Client: This site on an N-acetyltransferase from Microbacteriaceae mixes arginines, acidic groups and aromatic rings across strands and helices. How can a nanobody suit both kinds of charge while packing against the rings?

The target sequence: MASYTSESAAKLDGFFIEHRAAEHRFVLLHDQASAATEPAARSDEAAPSREEIGHARYHLIGDDAIDFNGTFVSPPYRGTGLSELLAHHIVTHEVTQGRRMQASCWYIEEYLARHPELTSDRA

The starting nanobody: EVQLLESGGGLVQPGGSLRLSCAASGRTSSIIYMAWFRQAPGKERELVSEIYNDGTTYYADSVKGRFTISRDNSKNTLYLQMNSLKPEDTAVYYCNAVLPDGYWHEEYWGQGTLVTVSS

The predicted pose of the binder on its target:
Amino acid sequence: MASYTSESAAKLDGFFIEHRAAEHRFVLLHDQASAATEPAARSDEAAPSREEIGHARYHLIGDDAIDFNGTFVSPPYRGTGLSELLAHHIVTHEVTQGRRMQASCWYIEEYLARHPELTSDRA
Amino acid sequence: EVQLLESGGGLVQPGGSLRLSCAASGRTSSIIYMAWFRQAPGKERELVSEIYNDGTTYYADSVKGRFTISRDNSKNTLYLQMNSLKPEDTAVYYCNAVLPDGYWHEEYWGQGTLVTVSS
């Protein structure tokens, strides 16, 4: 079972995170071309696509706070470290700068509790 | 699981009004918040408004003061009242509902309803 501890390692297997600012979310994507098996299994459909396998949602509260209100990772990708990379990405992203972080979603709330250094420098 | 069905879209002149509805069925008592998104041709999907179970709302800056989100829990129906419509409001509008699933928040989407604002 693959286990990822950095975004650089995840990118080698085609996993990456994209900010969709208009949707107020970050999406976790899997580029299936990077995860292709042996060349003999190549599809003629020519549909190399980025599969959305997870996301983290937020909304901005005035100018001074941000709430993380939804996190999802597709079941096959749980327990791989990808959800932790997604959580780290959003809570350290520039969208949070100058804002108090709060989490109404349990996953991000627990992540921040495990990483108090990510919230103490901002208070 | 939840099924969502939007209605109320149509053609309207600038300055006009429409009211969108989204009927929810299934495990609707588990919904923690609902939202409207929209996607115009050739543009990325954007969040329009959210409403939580406690009545707390959020609106995108582009629609503040013109759109009102509401929810009738007895009918399991989400509404979007759209007033002072502009050509840039032309889009397919999608209903979105969020339910808890242990650690995670599962999303459900409707199929969309088209709003066209044309002068």

Consultant: Each substitution can be judged against the best design so far. All structures and binding outcomes here are computed, not measured. Numbering runs sequentially along each chain, without an antibody scheme.

Client: What does the first trial show, with threonine in place of Tyr33 in the binder's CDR1?

Consultant: Predicted binding is unchanged, so tyrosine stays. Its ring lies against target Arg57 and Asn69, and it hydrogen-bonds to the latter, which threonine only grazes. New hydrogen bonds from binder Glu50 to target Asn69 and binder Tyr52 to target Asp67 may compensate.

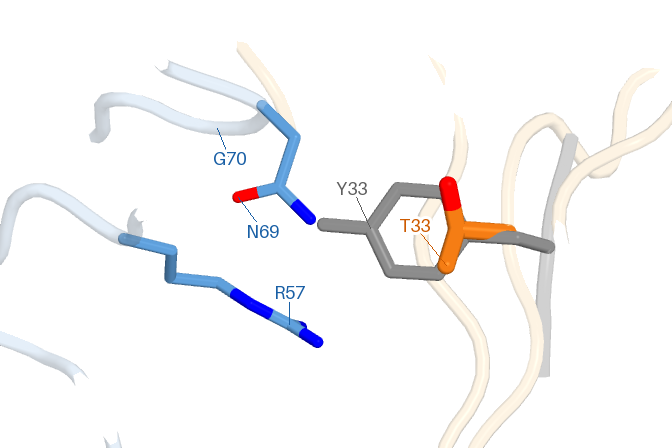
Threonine (orange) in place of Tyr33 (gray), with target Arg57, Asn69 and Gly70 in blue. Dashes in these pictures mark polar contacts in a single prediction; the text follows the consensus of the predictions, so the two can differ.

Client: And methionine in place of Tyr58, in the binder's CDR2?

Consultant: That ranks worse. Tyrosine rests against target His24 and hydrogen-bonds to it. Methionine has neither ring nor hydroxyl and touches target His59 instead, apparently a poor exchange.

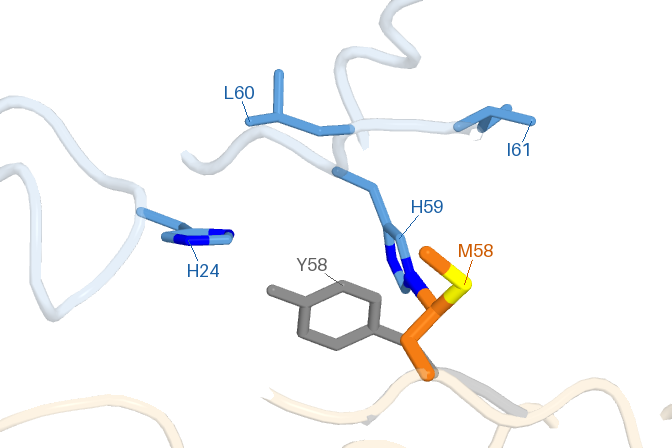
Methionine in place of binder Tyr58, with target His24 and His59.

Client: In CDR3, what about phenylalanine in place of Glu106?

Consultant: Predicted binding is greatly reduced. Either side chain meets target Phe72, but binder Glu50 loses its salt bridge to target Arg57, and binder Trp104 loses contact with target Ser83. The ring may unsettle the wider interface.

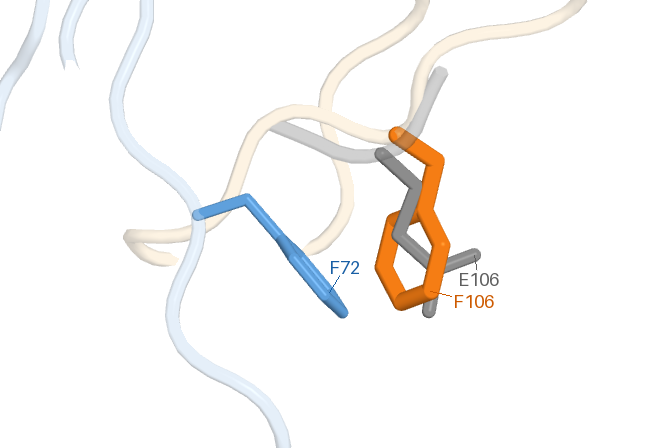
Phenylalanine in place of Glu106, with target Phe72.

Client: Next door, how does phenylalanine in place of His105 fare?

Consultant: It is predicted to be harmful. Like histidine, it contacts target Gly70 and Cys105 and pairs backbone to backbone with Thr71, so the local contacts don't explain the result. Binder Glu50 again loses its bridge to target Arg57, which may contribute.

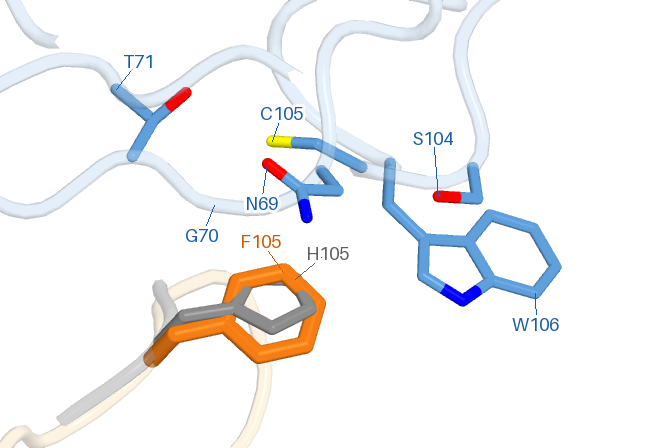
Phenylalanine in place of His105, with target Gly70, Thr71 and Cys105.

Client: What happens with arginine in place of Pro100, also in CDR3?

Consultant: Predicted binding is improved, and Arg100 is carried forward. Proline has no lasting contact with the target, whereas arginine reaches target Trp106. Its long chain and flat, positive tip suit an aromatic ring, which plausibly explains the gain.

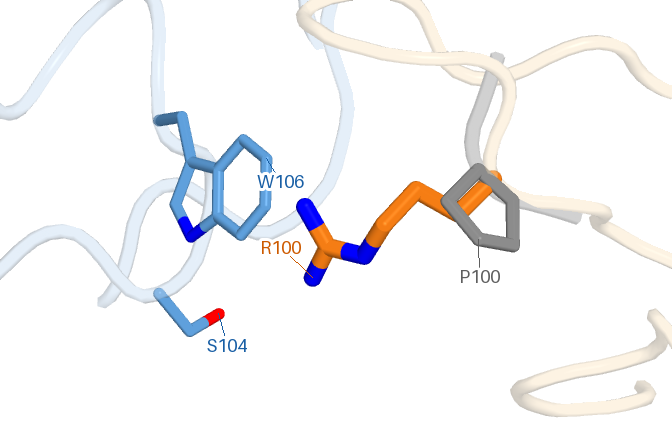
Arginine in place of Pro100, with target Ser104 and Trp106.

Client: And serine in place of Thr56, in CDR2?

Consultant: It is predicted to be harmless, but brings no gain, so threonine stays. Neither residue engages the target consistently in this trial, so the lost methyl group probably matters little.

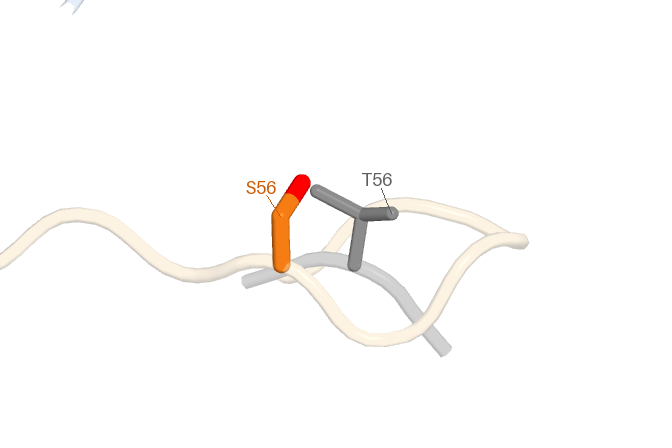
Serine in place of Thr56, with no target residue near enough to draw.

Client: What about arginine in place of Tyr58, in the same loop?

Consultant: That ranks far worse. Tyrosine's packing and hydrogen bond with target His24 give way to a model with no reliable binding arrangement. No new contacts can be read, though the result fits a preference for tyrosine here.

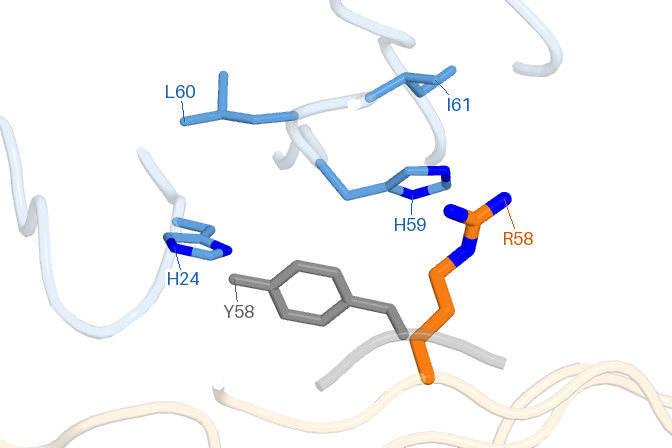
Arginine in place of binder Tyr58, with target His24, His59, Leu60 and Ile61.

Client: How does threonine in place of His105 do in CDR3?

Consultant: It is expected to enhance affinity, and joins Arg100 in the best design so far. Threonine keeps histidine's contact with target Gly70 and backbone pairing with Thr71, though it misses Cys105 in this model. It adds a hydrogen bond to Thr71's backbone, while binder Tyr103 gains a backbone bond with target Tyr107. A short hydroxyl-bearing side chain seems to suit this strand better than either ring.

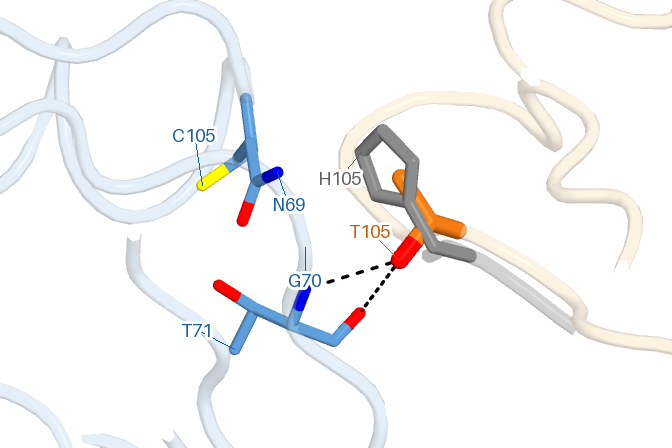
Threonine in place of His105, with target Gly70, Thr71 and Cys105.

Client: And lysine in place of Tyr52, in CDR2?

Consultant: This ranks better, so Lys52 is kept too. Tyrosine hydrogen-bonds to target His59, Asp67 and Asn69. Lysine instead forms a salt bridge with Asp67 and a hydrogen bond to target Ser104. Matching the acid with a positive charge probably outweighs the lost bonds, although binder Tyr33 also shifts its contacts toward target His59 and Asp67.

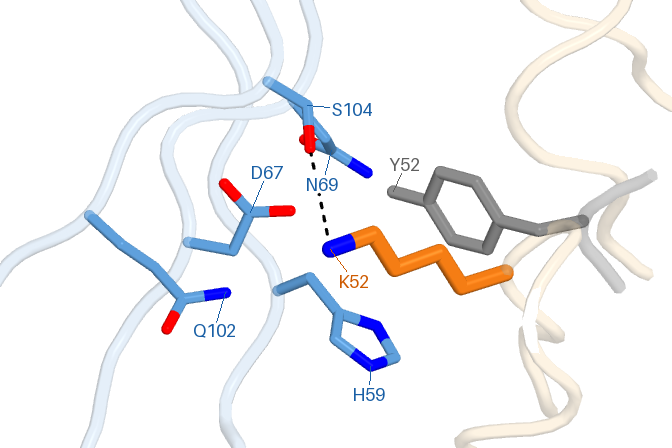
Lysine in place of Tyr52, with target His59, Asp67, Asn69 and Ser104.

Client: Nearby in CDR2, what does aspartate in place of Glu50 do?

Consultant: It leaves predicted binding about the same, and glutamate stays. The shorter acid keeps its packing and hydrogen bond with target His59 but loses the Arg57 salt bridge and Asn69 bond. That bridge therefore looks dispensable here, a caution against blaming earlier results on its loss alone.

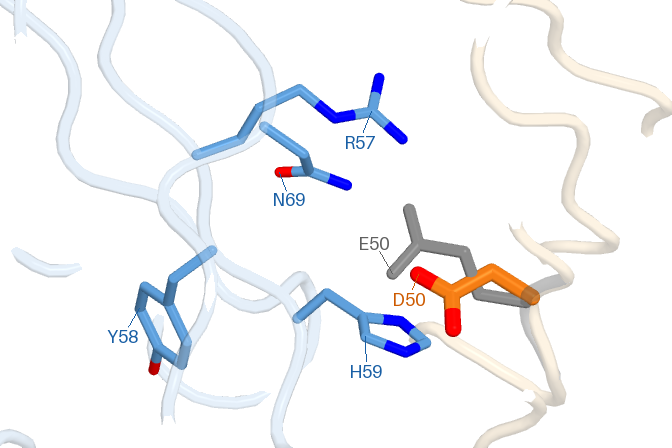
Aspartate in place of Glu50, with target Arg57, His59 and Asn69.

Client: And the same shortening in CDR3, aspartate in place of Glu107?

Consultant: Predicted binding is reduced. Both acids form salt bridges with target Arg25 and Arg57, but only glutamate also lies against His55. Binder Glu44 loses touch with target Ala22 as well. Length appears to matter alongside charge.

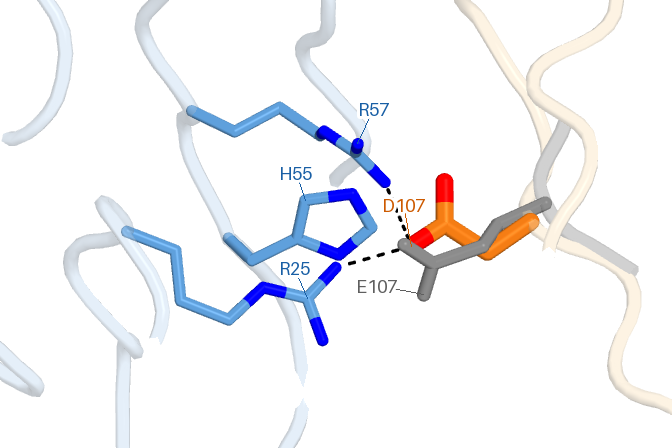
Aspartate in place of Glu107, with target Arg25, His55 and Arg57.

Client: Back in CDR1, what about tryptophan in place of Tyr33?

Consultant: That is expected to reduce affinity sharply. Tyrosine now contacts target His59 and Asn69 and hydrogen-bonds to Asp67. Tryptophan touches all three without that bond, while binder Thr56 and Tyr58 lose contact with target Ile61 and Leu60, respectively. Since threonine is tolerated in the starting design, excess bulk is a likely cause.

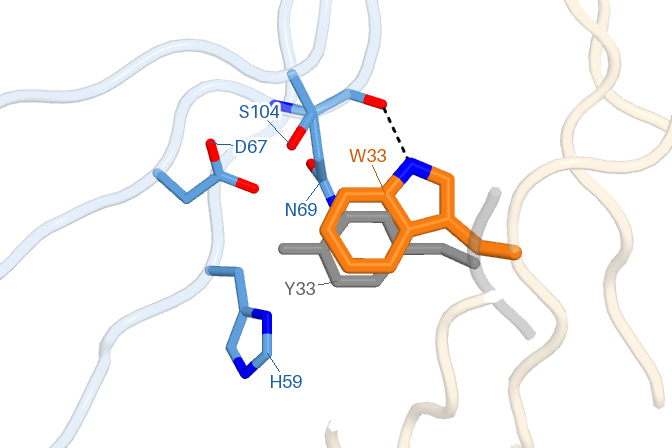
Tryptophan in place of Tyr33, with target His59, Asp67 and Asn69.

Client: How does glutamine in place of Asn96 fare in CDR3?

Consultant: It ranks worse. Both amides hydrogen-bond to target Arg57, but other contacts rearrange. Despite some new bonds, binder Tyr33 loses target His59 and Asp67, and binder Lys52 loses target Ser104. The added length may shift how the binder sits.

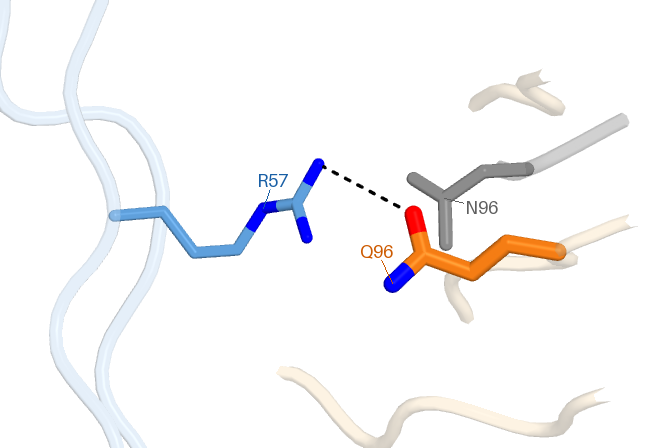
Glutamine in place of Asn96, with target Arg57.

Client: And leucine in place of Gly102, further along that loop?

Consultant: The substitution is predicted to be harmful. Both residues merely brush target Trp106, so the contacts offer no explanation. Glycine may permit a loop shape that leucine resists.

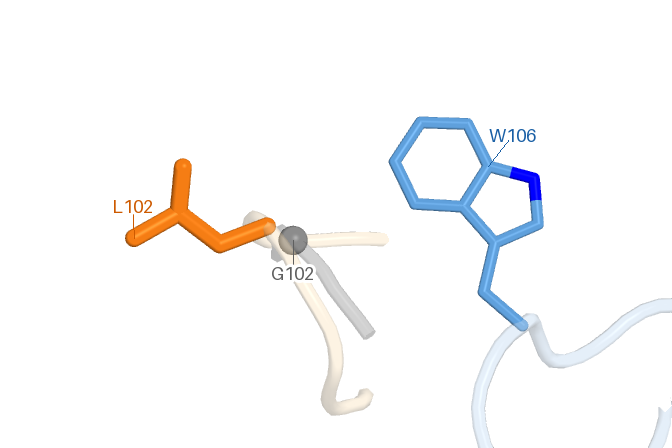
Leucine in place of Gly102, with target Trp106.

Client: What about tyrosine in place of Asn96, in CDR3?

Consultant: Predicted binding is much reduced. Tyrosine keeps the hydrogen bond to target Arg57 and adds packing against it, but that arginine loses its contact with binder Val98 and its salt bridge with binder Glu107. As with glutamine, a larger residue seems to disturb other partnerships.

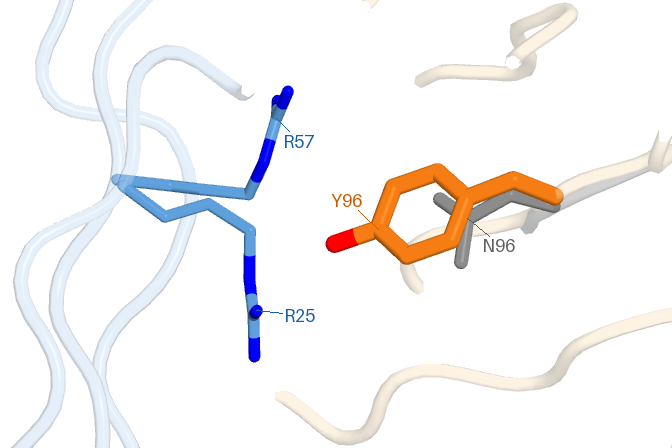
Tyrosine in place of Asn96, with target Arg25 and Arg57.

Client: Which design comes out best overall?

Consultant: The one carrying Lys52, Arg100 and Thr105. It ranks far better than the start, and its interface is predicted with confidence.

Its sequence: EVQLLESGGGLVQPGGSLRLSCAASGRTSSIIYMAWFRQAPGKERELVSEIKNDGTTYYADSVKGRFTISRDNSKNTLYLQMNSLKPEDTAVYYCNAVLRDGYWTEEYWGQGTLVTVSS

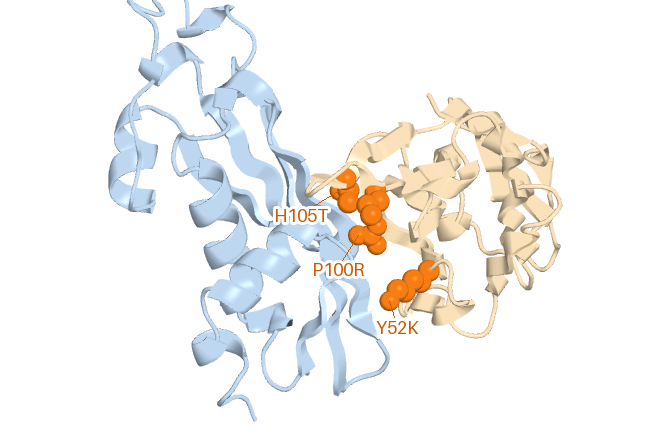
The final complex, with the target pale blue, the binder pale orange and the substituted side chains as orange spheres.

Client: So what does this target want from a binder?

Consultant: The predictions favor lysine at binder position 52 for target Asp67, arginine at 100 for target Trp106, and a small hydroxyl-bearing residue at 105 for the backbone of target Thr71. They also favor keeping binder Tyr58 against target His24, Glu107 long enough to reach target His55 while bridging Arg25 and Arg57, and a compact Asn96 beside target Arg57.

In the models, binder Tyr103 and Trp104 supply aromatic packing around target Phe72, Trp106 and Tyr107, while framework residues including Phe37, Arg45 and Leu47 meet target Ala22 through His24, though no trial tests these positions.

The predictions disfavor extra bulk at binder positions 33, 96 and 102, phenylalanine at 105 or 106, and methionine or arginine at 58. A side chain that keeps its own contacts can still rank worse, so the rest of the interface deserves equal attention.